How does an antibody hold a surface that keeps changing character? The site in question, on a putative Se/S carrier protein-like domain-containing protein from Eubacteriales, mixes lysines and acidic residues with hydrophobic side chains along strands, loops and a helix. A binder has to cover the greasy parts without stranding a charge.

Here is the target: MDCLGIMESGNYVYKLCSILEKKGYVFEVVSVPCHIAKSGCGYCLKFPEEYMDLVVNEAYVNKMPILEIYQVKPGFKKNKYTLIK

And here is the antibody Fv we started from: VH: QVQLQESGPGLVKPSETLSLTCTVSGGSISGYISSWIRQPPGKGLEWIGYILDSGTANYNPSLKSRVTISVDTAKNQFSLNLNSVTAADTAVYYCARGDTAESPSGVEVLVMGVWGQGTPVTVSS VL: DIVMTQSPLSLPVTPGEPASMSCRSSQSLLHSIVGNLLDWYLQKPGQSPQLLIYLASTRFSGVSDRFSGSGSGTNFTLKISRVEAEDVGVYYCMQALEYPRTFGPGTKVDIK

The predicted pose of the binder on its target:
């Protein structure tokens, strides 16, 4: 199951993505879906749920904390999002 | 109808490890969030942590150095280990299964919708 | 950690009459996407907690419509429209905005 990690800024998302890539983890930067977008367009990190501890810990030690985490459940016509943090 | 039942020793000696298991019947833990909560005698509720199917766990910072939660989806069980216990760890321990509940926006939230009956644990010499 | 407080701590009630209790949080529980992340639980004597209300005002499945929740931000209210004997117990609010989840101290509801 995929997760979306919301960060304070798109710059943090790209920086965290780069840090994780240097450690051998290739994750995707995606646009924040409209359902969970707070105040405009932005980017978030998409990662498999089994990597949540890795992503959260790397963000924390680099002073770029993940603010929110959503699970993505694929649906027939649209995705379903669950706020899990 | 989903039911949760805590099991484990009711008496644990100080400095030892408290080990509890929650068994789920009438439903599955797969695709749900599994949580532990405790209540000291005559006091309120304290959230201990949760675990996801993936094995990803989140712990109360007050207990994080001593607590481990694990899940066995094949046995429909999840467990709590609390190391180095003291009298302050005496409590009724509850397990709970998280459900998703819909918000007005259509985005879901987590709720602790099903609880076990609780198991009392005393830490005493 | 978000500190939750409740008042009154003890609430004597008369069957058939309404009852009301309050919950307050040390910071806003309003989430811009999902609403107010405040849940209410009832712990009847000798029983485990049971969920009554989530998102401040939405009744959980199977919960009587005698229970209603309201409020926003830092102030929340649980009401019972007509108290019944089975409503006796301790009512806890819990914030679901961040981890660790934290509970209020409870409002103990007893029959007069």
């Amino acid at each position: 199951m995929d997760c979306l990690g919301i960060m304070e800024s798109g710059n943090y998302v790209y920086k965290l993505c780069s840090i994780l890539e240097k450690k051998g983890y290739v994750f995707e930067v995606v646009s924040v879906p409209c359902h969970i977008a707070k105040s405009g367009c932005g980017y978030c990190l998409k990662f498999p749920e089994e990597y949540m501890d890795l992503v959260v810990n790397e963000a924390y030690v680099n002073k770029m904390p993940i603010l929110e985490i959503y699970q993505v459940k694929p649906g027939f016509k649209k995705n379903k999002y669950t706020l899990i943090k | 109808q989903v039911q949760l039942q805590e099991s484990g020793p009711g008496l644990v000696k100080p400095s030892e490890t408290l080990s509890l298991t929650c068994t789920v019947s009438g439903g599955s833990i797969s695709g749900y969030i599994s949580s532990w909560i405790r209540q000291p005698p005559g006091k309120g509720l304290e959230w201990i942590g949760y675990i996801l199917d993936s094995g990803t766990a989140n712990y109360n910072p007050s207990l994080k150095s001593r607590v481990t939660i694990s899940v066995d989806t094949a046995k429909n069980q999840f467990s709590l280990n609390l190391n180095s216990v003291t009298a302050a760890d005496t409590a009724v321990y509850y397990c709970a299964r998280g459900d998703t509940a819909e918000s007005p926006s259509g985005v879901e939230v987590l709720v602790m919708g099903v609880w076990g009956q609780g198991t009392p644990v005393t830490v005493s010499s | 950690d978000i500190v939750m407080t409740q008042s009154p701590l003890s609430l004597p009630v008369t069957p058939g009459e309404p009852a009301s209790m309050s919950c307050r949080s040390s910071q806003s529980l309003l989430h811009s996407i999902v609403g107010n992340l405040l849940d209410w639980y009832l712990q009847k004597p000798g029983q485990s907690p049971q969920l009554l209300i989530y998102l401040a005002s939405t009744r959980f499945s199977g919960v009587s419509d005698r229970f209603s929740g309201s409020g926003s931000g830092t102030n929340f209210t649980l009401k019972i429209s007509r108290v019944e004997a089975e409503d006796v117990g301790v009512y806890y609010c819990m914030q679901a905005l961040e981890y660790p989840r934290t509970f209020g101290p409870g409002t103990k509801v007893d029959i007069k």

Every structure and outcome here was computed rather than measured, each effect resting on how a prediction model rated the interface. I'll mark heavy-chain residues H: and light-chain residues L:, and leave target residues bare, numbering sequentially along each chain. Each step altered the best design so far, which I'll call the reference.

## Step 1: Tryptophan in both chains

We began with H:V107W and L:Y99W. The valine, in CDR-H3, lay against H35, Y70 and Y81, while the CDR-L3 tyrosine hydrogen-bonded to the I84 backbone and leaned on K85.

The pair was far less likely to bind, by the model, and no reliable complex emerged. An indole may have been too big for the valine's niche, but the tyrosine's hydroxyl went too, so either swap could be responsible.

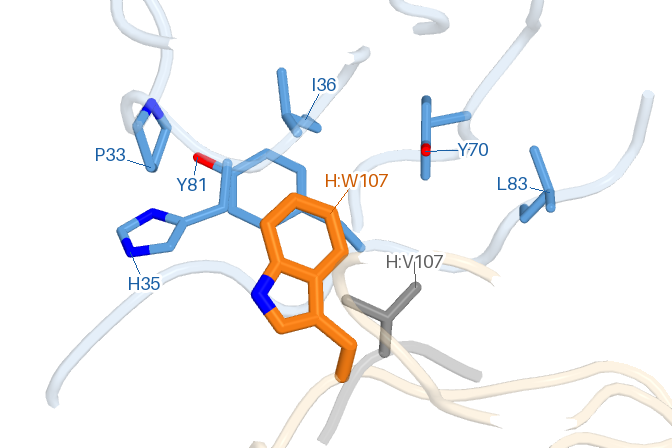
H:V107W near H35, Y70 and Y81, with the old side chain gray, the new one orange and the target blue. Dashes in these pictures mark polar contacts in a single prediction; the discussion ignores those that don't recur across predictions.

## Step 2: Facing the acidic patch

Next came H:S54R, H:T56N and L:L97E. In CDR-H2, the serine hydrogen-bonded to E49 and touched E50, and the threonine bonded to the E49 backbone and rested on M52. The leucine had no lasting contact.

This was a predicted loss. The asparagine kept M52 and found a hydrogen bond to D53, but the arginine merely grazed M1, E49 and E50. You might expect a salt bridge there, yet none formed, and giving up the bonds to E49 probably hurt.

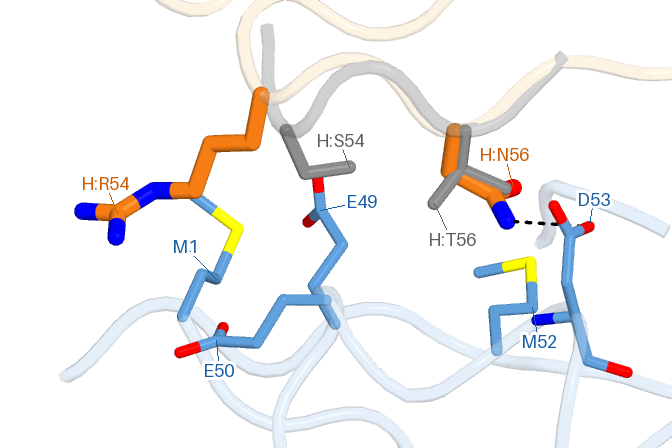
H:T56N and H:S54R beside E49, E50, M52 and D53.

## Step 3: CDR-H3 along the strand

Now consider H:G106H with H:E108Q. The glycine's backbone bonded to K80. The glutamate made a salt bridge with K73, touched K80, hydrogen-bonded to T82, and paired its backbone with Y81 and L83.

The combination was predicted to be neutral. The histidine found no steady partner, and the glutamine lost the salt bridge but kept the backbone pairing and the bond to T82. Those hydrogen bonds perhaps mattered more than the charge.

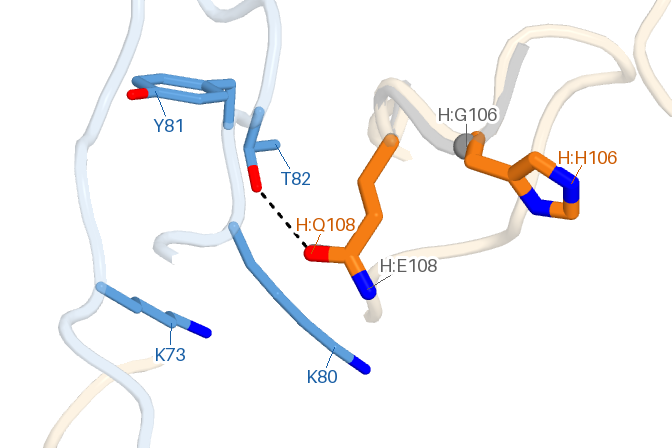
H:E108Q and H:G106H with K73, K80, Y81 and T82.

## Step 4: Tryptophans in CDR-H3

H:E102W, H:V107W and H:L110W replaced, in turn, a salt bridge to K80, the valine against H35, Y70 and Y81, and a leucine resting on T82 and I84.

The predicted loss was large, and the model could not place the antibody with confidence. Crowding seems plausible, especially as H:V107W had now featured in two such results, though never alone.

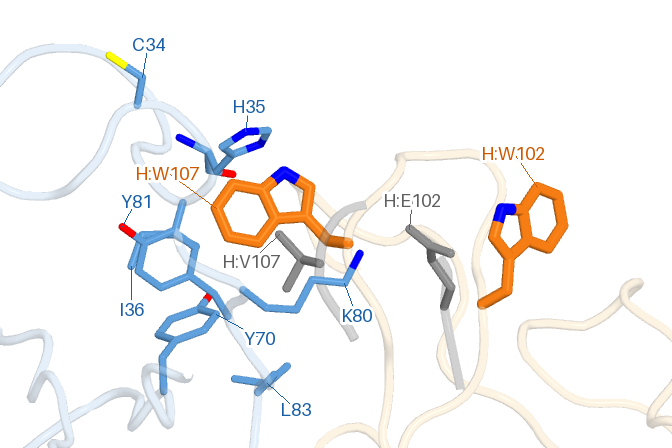
H:V107W and H:E102W laid onto the earlier design's pose, near H35, Y70, K80 and Y81.

## Step 5: Around the C-terminal strand

Here the swaps were H:L52Y, H:V109L and H:L110H. H:L52, in CDR-H2, touched only E49, H:V109 brushed T82 and L83, and H:L110 sat on T82 and I84.

By the model, binding was about as likely as before. The tyrosine extended to M52 and I84 and hydrogen-bonded to Q71, while both CDR-H3 replacements only skimmed T82 and L83. Better packing at H:52 may have been cancelled by poorer packing at H:110.

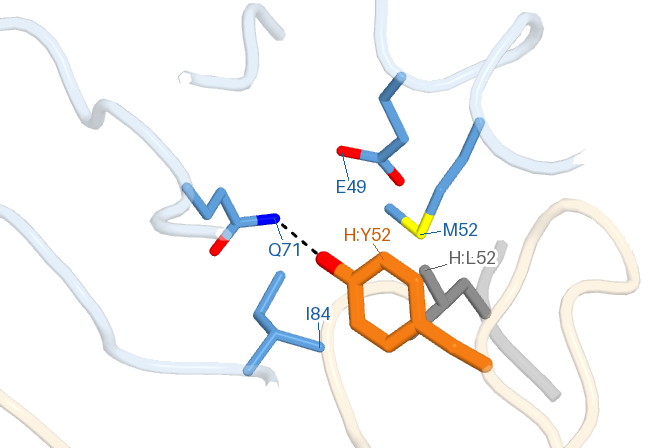
H:L52Y among E49, M52, Q71 and I84.

## Step 6: Phenylalanine in CDR-H2

Then came a lone swap, H:L52F, at that same leucine beside E49.

It was predicted to be beneficial, and this design became the reference. The ring kept E49 and reached M52 and I84, apparently bridging hydrophobic side chains from the helix and the strand. With nothing else changed, we can credit the swap itself.

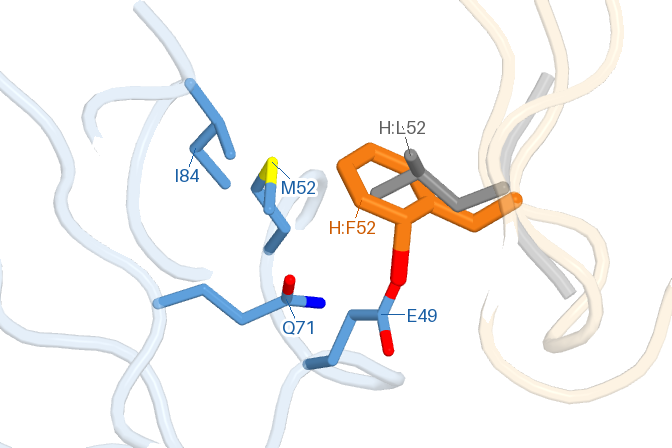
H:L52F with E49, M52, Q71 and I84.

## Step 7: Leucine and two outlying positions

H:F52L removed the ring from E49, M52 and I84. It came with H:G113A and L:T58N, at positions with no regular target contact.

The result was less likely to bind, by the model. The leucine reached only E49, although H:S54 regained its hydrogen bond there. Losing M52 and I84 is a reasonable explanation, but the other swaps may have contributed.

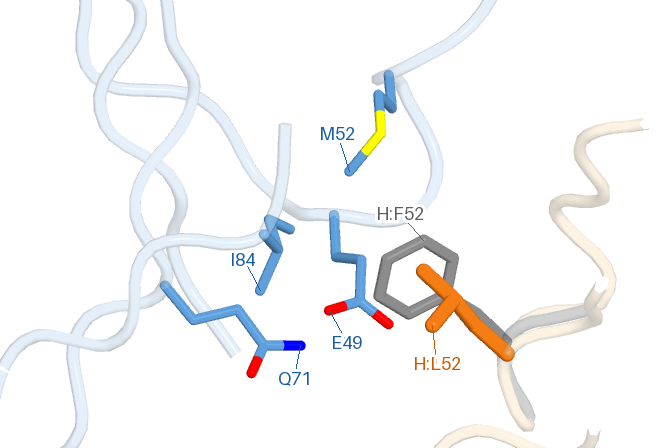
H:F52L facing E49, M52, Q71 and I84.

## Step 8: Two glancing contacts

H:V109L and L:Y99Q changed residues that, in this reference, only grazed the target: the valine at T82 and L83, the tyrosine at I84.

Together they were predicted to be deleterious. Both replacements made the same faint contacts, and H:S54 slipped off E50. So little changed that the contacts don't explain the outcome.

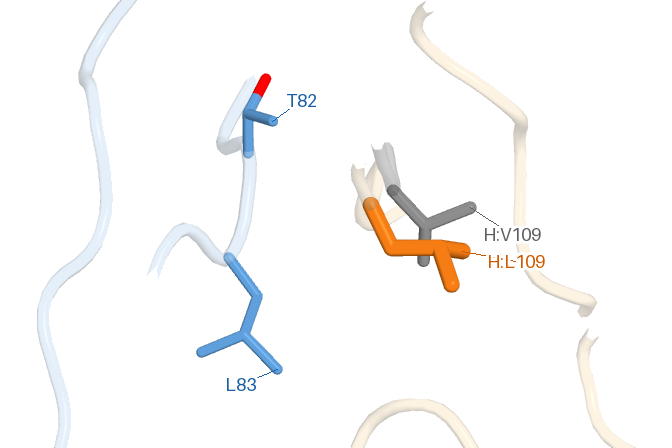
H:V109L next to T82 and L83.

## Step 9: Acids and a ring

This step combined H:D53E, H:L110D and L:L37F. The aspartate sat close to the like-charged E49, H:L110 covered T82 and I84, and L:L37 just reached L83.

The model rated binding far less likely and offered no dependable pose. I suspect the carboxylate at H:110, which would be costly to bury against isoleucine, but these swaps cannot be separated.

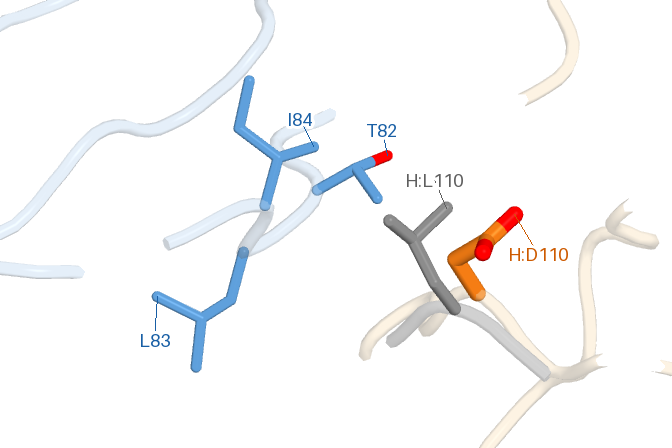
H:L110D laid onto the earlier design's pose, by T82, L83 and I84.

## Step 10: A threonine and a histidine

With H:T100E and L:H31W, we changed a threonine lying loosely by K73 and T82, and a CDR-L1 histidine that hydrogen-bonded to E68 and rested on L83.

A large predicted loss followed, again without a trustworthy complex. Tryptophan may not have fitted where the smaller ring reached E68, or glutamate may have disturbed CDR-H3.

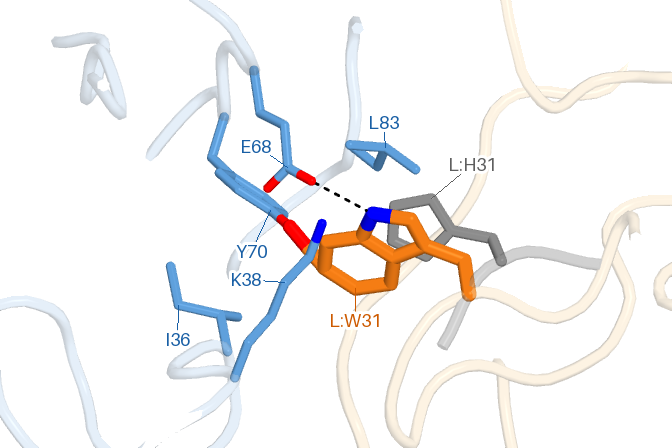
L:H31W near I36, K38, E68, Y70 and L83.

## Step 11: Across the heavy-chain loops

H:S34W, H:T56V and H:A101P arrived together. Of the old residues, only the threonine had a steady contact, with M52.

This was a predicted gain, and all three swaps entered the reference. The valine lay against E50 and M52, while tryptophan and proline stayed off the target. H:T100 now hydrogen-bonded to K73 and touched T82, and H:S54 bonded to E49, though H:V107 left Y81 and H:L110 left T82. A methyl replacing a hydroxyl might suit M52, and proline might stiffen CDR-H3, but no swap was isolated.

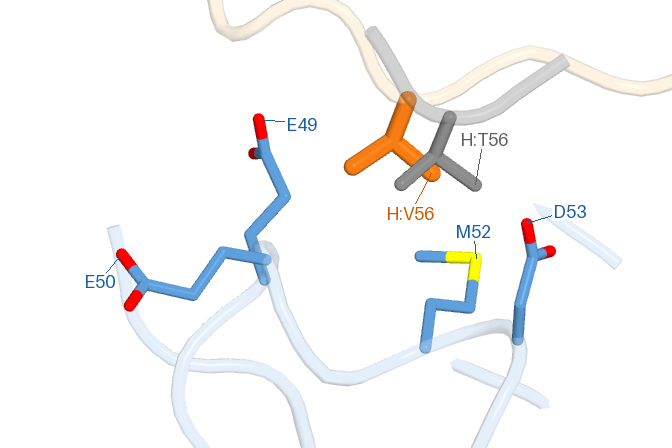
H:T56V alongside E49, E50, M52 and D53.

## Step 12: Aliphatic side chains

Next were H:E108I, L:I33L and L:Y99L. The glutamate held K73 and the K80–L83 stretch, the isoleucine touched I36 and K38, and the tyrosine engaged the I84 backbone and K85.

The set was predicted to be deleterious. H:I108 kept the backbone pairing but lost the K73 salt bridge and the T82 hydrogen bond. L:L33 retained only I36, L:L99 only K85, and H:T100 let go of K73. H:Y50 picked up the I84 backbone, but the loss of polar partners likely outweighed that.

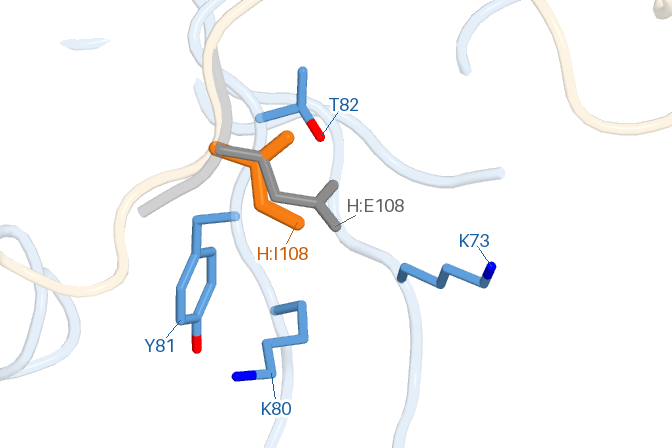
H:E108I with K73, K80, Y81 and T82.

## Step 13: Two smaller residues

H:F52L returned, this time with H:T100S. The phenylalanine spanned E49, M52 and I84, and the threonine bonded to K73 and touched T82.

The prediction was essentially unchanged, and the reference stayed. Serine kept the K73 bond, and leucine again reached only E49. However, H:I33 settled on I84 and H:Y50 bonded to its backbone. Neighbors may have compensated, so the ring's value seems to depend on its surroundings.

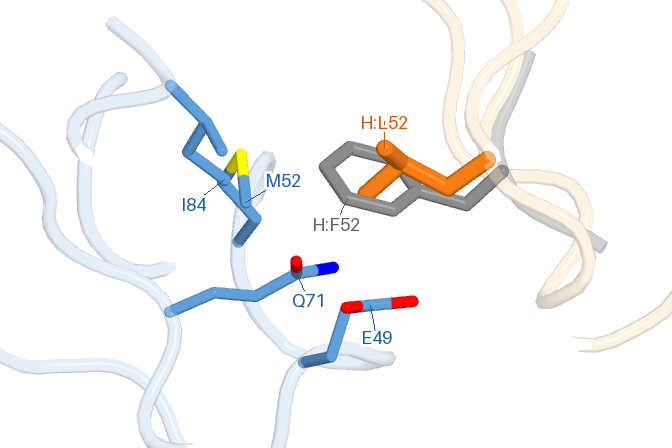
H:F52L near E49, M52, Q71 and I84.

## Step 14: Glutamate in place of glycine

H:G106E altered the glycine whose backbone bonded to K80, and L:L37F enlarged the leucine at the fringe of L83.

The predicted loss was severe. Yet the phenylalanine settled on L83, and the glutamate touched H35 and formed a salt bridge with K78. Meanwhile K80 traded H:E102 for H:E108 as its partner. The new charge may have pulled the loop out of a better arrangement.

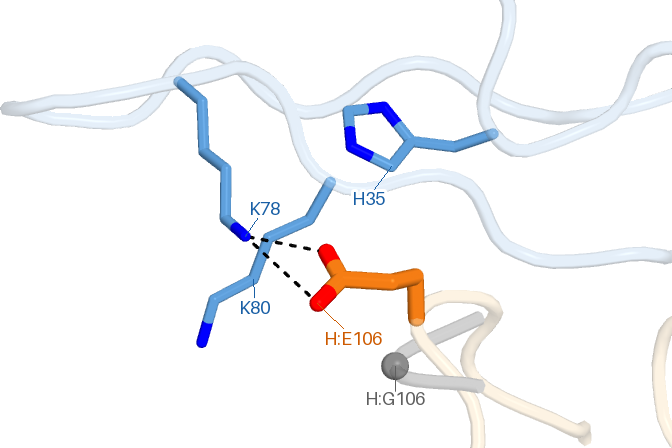
H:G106E with H35, K78 and K80.

## Step 15: Elsewhere in CDR-H3

H:G98Y and H:P104E changed two residues that had no persistent contact with the target.

The design was more likely to bind, by the model, and took over as the reference. Neither new side chain engaged the target, but H:L110 now nestled against T82 and I84. Since glycine and proline strongly influence backbone shape, I would infer an indirect effect on the loop, from either swap or both.

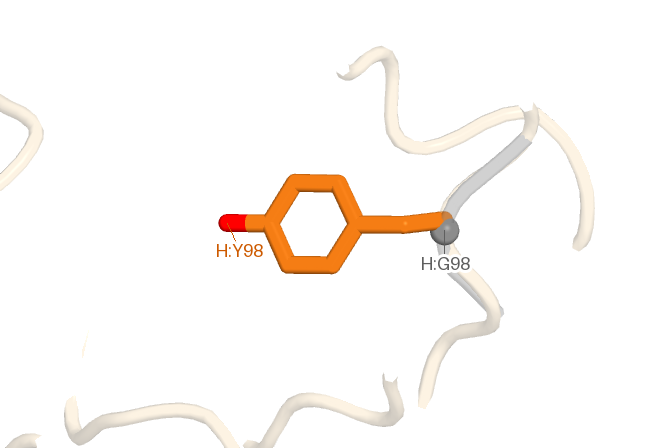
H:G98Y, with no target residue close enough to be drawn.

## Step 16: Three loops at once

Here we had H:S54T, H:G106E and L:I33F. The serine hydrogen-bonded to E49, the glycine now only brushed K80, and the isoleucine rested on I36.

This variant was predicted to be strongly deleterious. The phenylalanine spread from H35 to K38, and the glutamate engaged H35, K78 and the Y81 backbone. But the threonine lost the E49 bond, H:V107 left Y70, and H:E102 again released K80. The new contacts seem to have come at the expense of more useful ones.

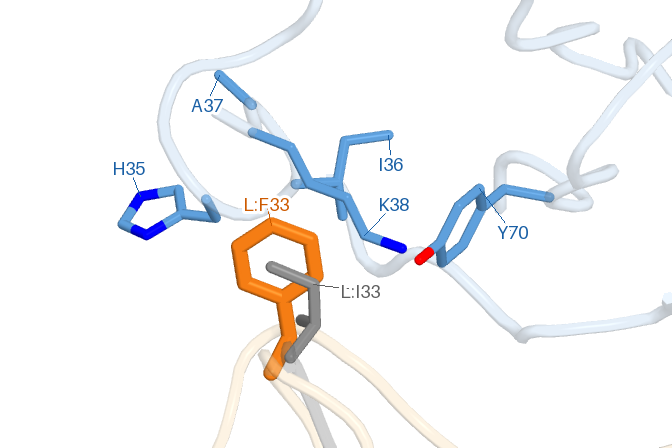
L:I33F against H35, I36, A37, K38 and Y70.

## Step 17: A hydroxyl in CDR-H2

H:Y50F took the hydroxyl from a tyrosine in marginal contact with I84.

The swap was predicted to be neutral and was not kept. Phenylalanine grazed I84 just as lightly, suggesting that the hydroxyl did little in this reference.

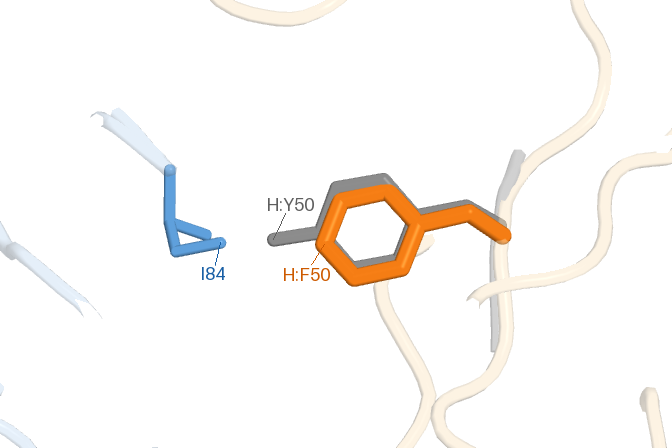
H:Y50F beside I84.

## What this target wants

The best design was the one from step 15, carrying H:S34W, H:L52F, H:T56V, H:G98Y, H:A101P and H:P104E. By the model, it was far more likely to bind than the start, with a confidently placed interface.

Here is its sequence: VH: QVQLQESGPGLVKPSETLSLTCTVSGGSISGYIWSWIRQPPGKGLEWIGYIFDSGVANYNPSLKSRVTISVDTAKNQFSLNLNSVTAADTAVYYCARYDTPESESGVEVLVMGVWGQGTPVTVSS VL: DIVMTQSPLSLPVTPGEPASMSCRSSQSLLHSIVGNLLDWYLQKPGQSPQLLIYLASTRFSGVSDRFSGSGSGTNFTLKISRVEAEDVGVYYCMQALEYPRTFGPGTKVDIK

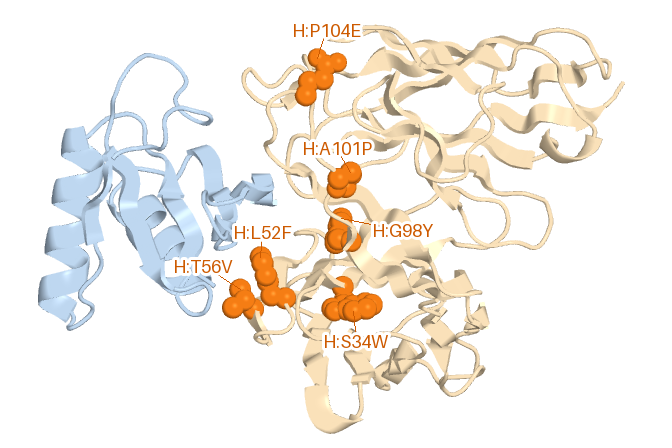
The whole final complex, with the target pale blue, the binder pale orange and side chains that differ from the start as orange spheres.

The predictions favored a CDR-H3 lying along the target's C-terminal strand, with H:108 pairing its backbone to Y81 and L83 and offering T82 a polar side chain. Around it, they favored a small hydroxyl at H:100 for K73, glutamate at H:102 for K80, compact valine at H:107 against Y70, and leucine at H:110 over T82 and I84. Swaps off the interface also accompanied predicted gains, possibly by shaping this loop.

In CDR-H2, the preferred arrangement was phenylalanine at H:52 spanning E49, M52 and I84, serine at H:54 bonding to E49, and valine at H:56. The light chain kept L:H31 for E68, L:I33 for I36, and L:Y99 for the I84 backbone and K85.

As for what to avoid, remember that these swaps always came in company: the predictions went against tryptophan at H:107 or L:31, phenylalanine at L:37, acids at H:106 or H:110, and replacing hydrogen-bonding side chains with purely aliphatic ones at H:108 and L:99. They favored keeping the established hydrogen bonds and filling in hydrophobic contact around them.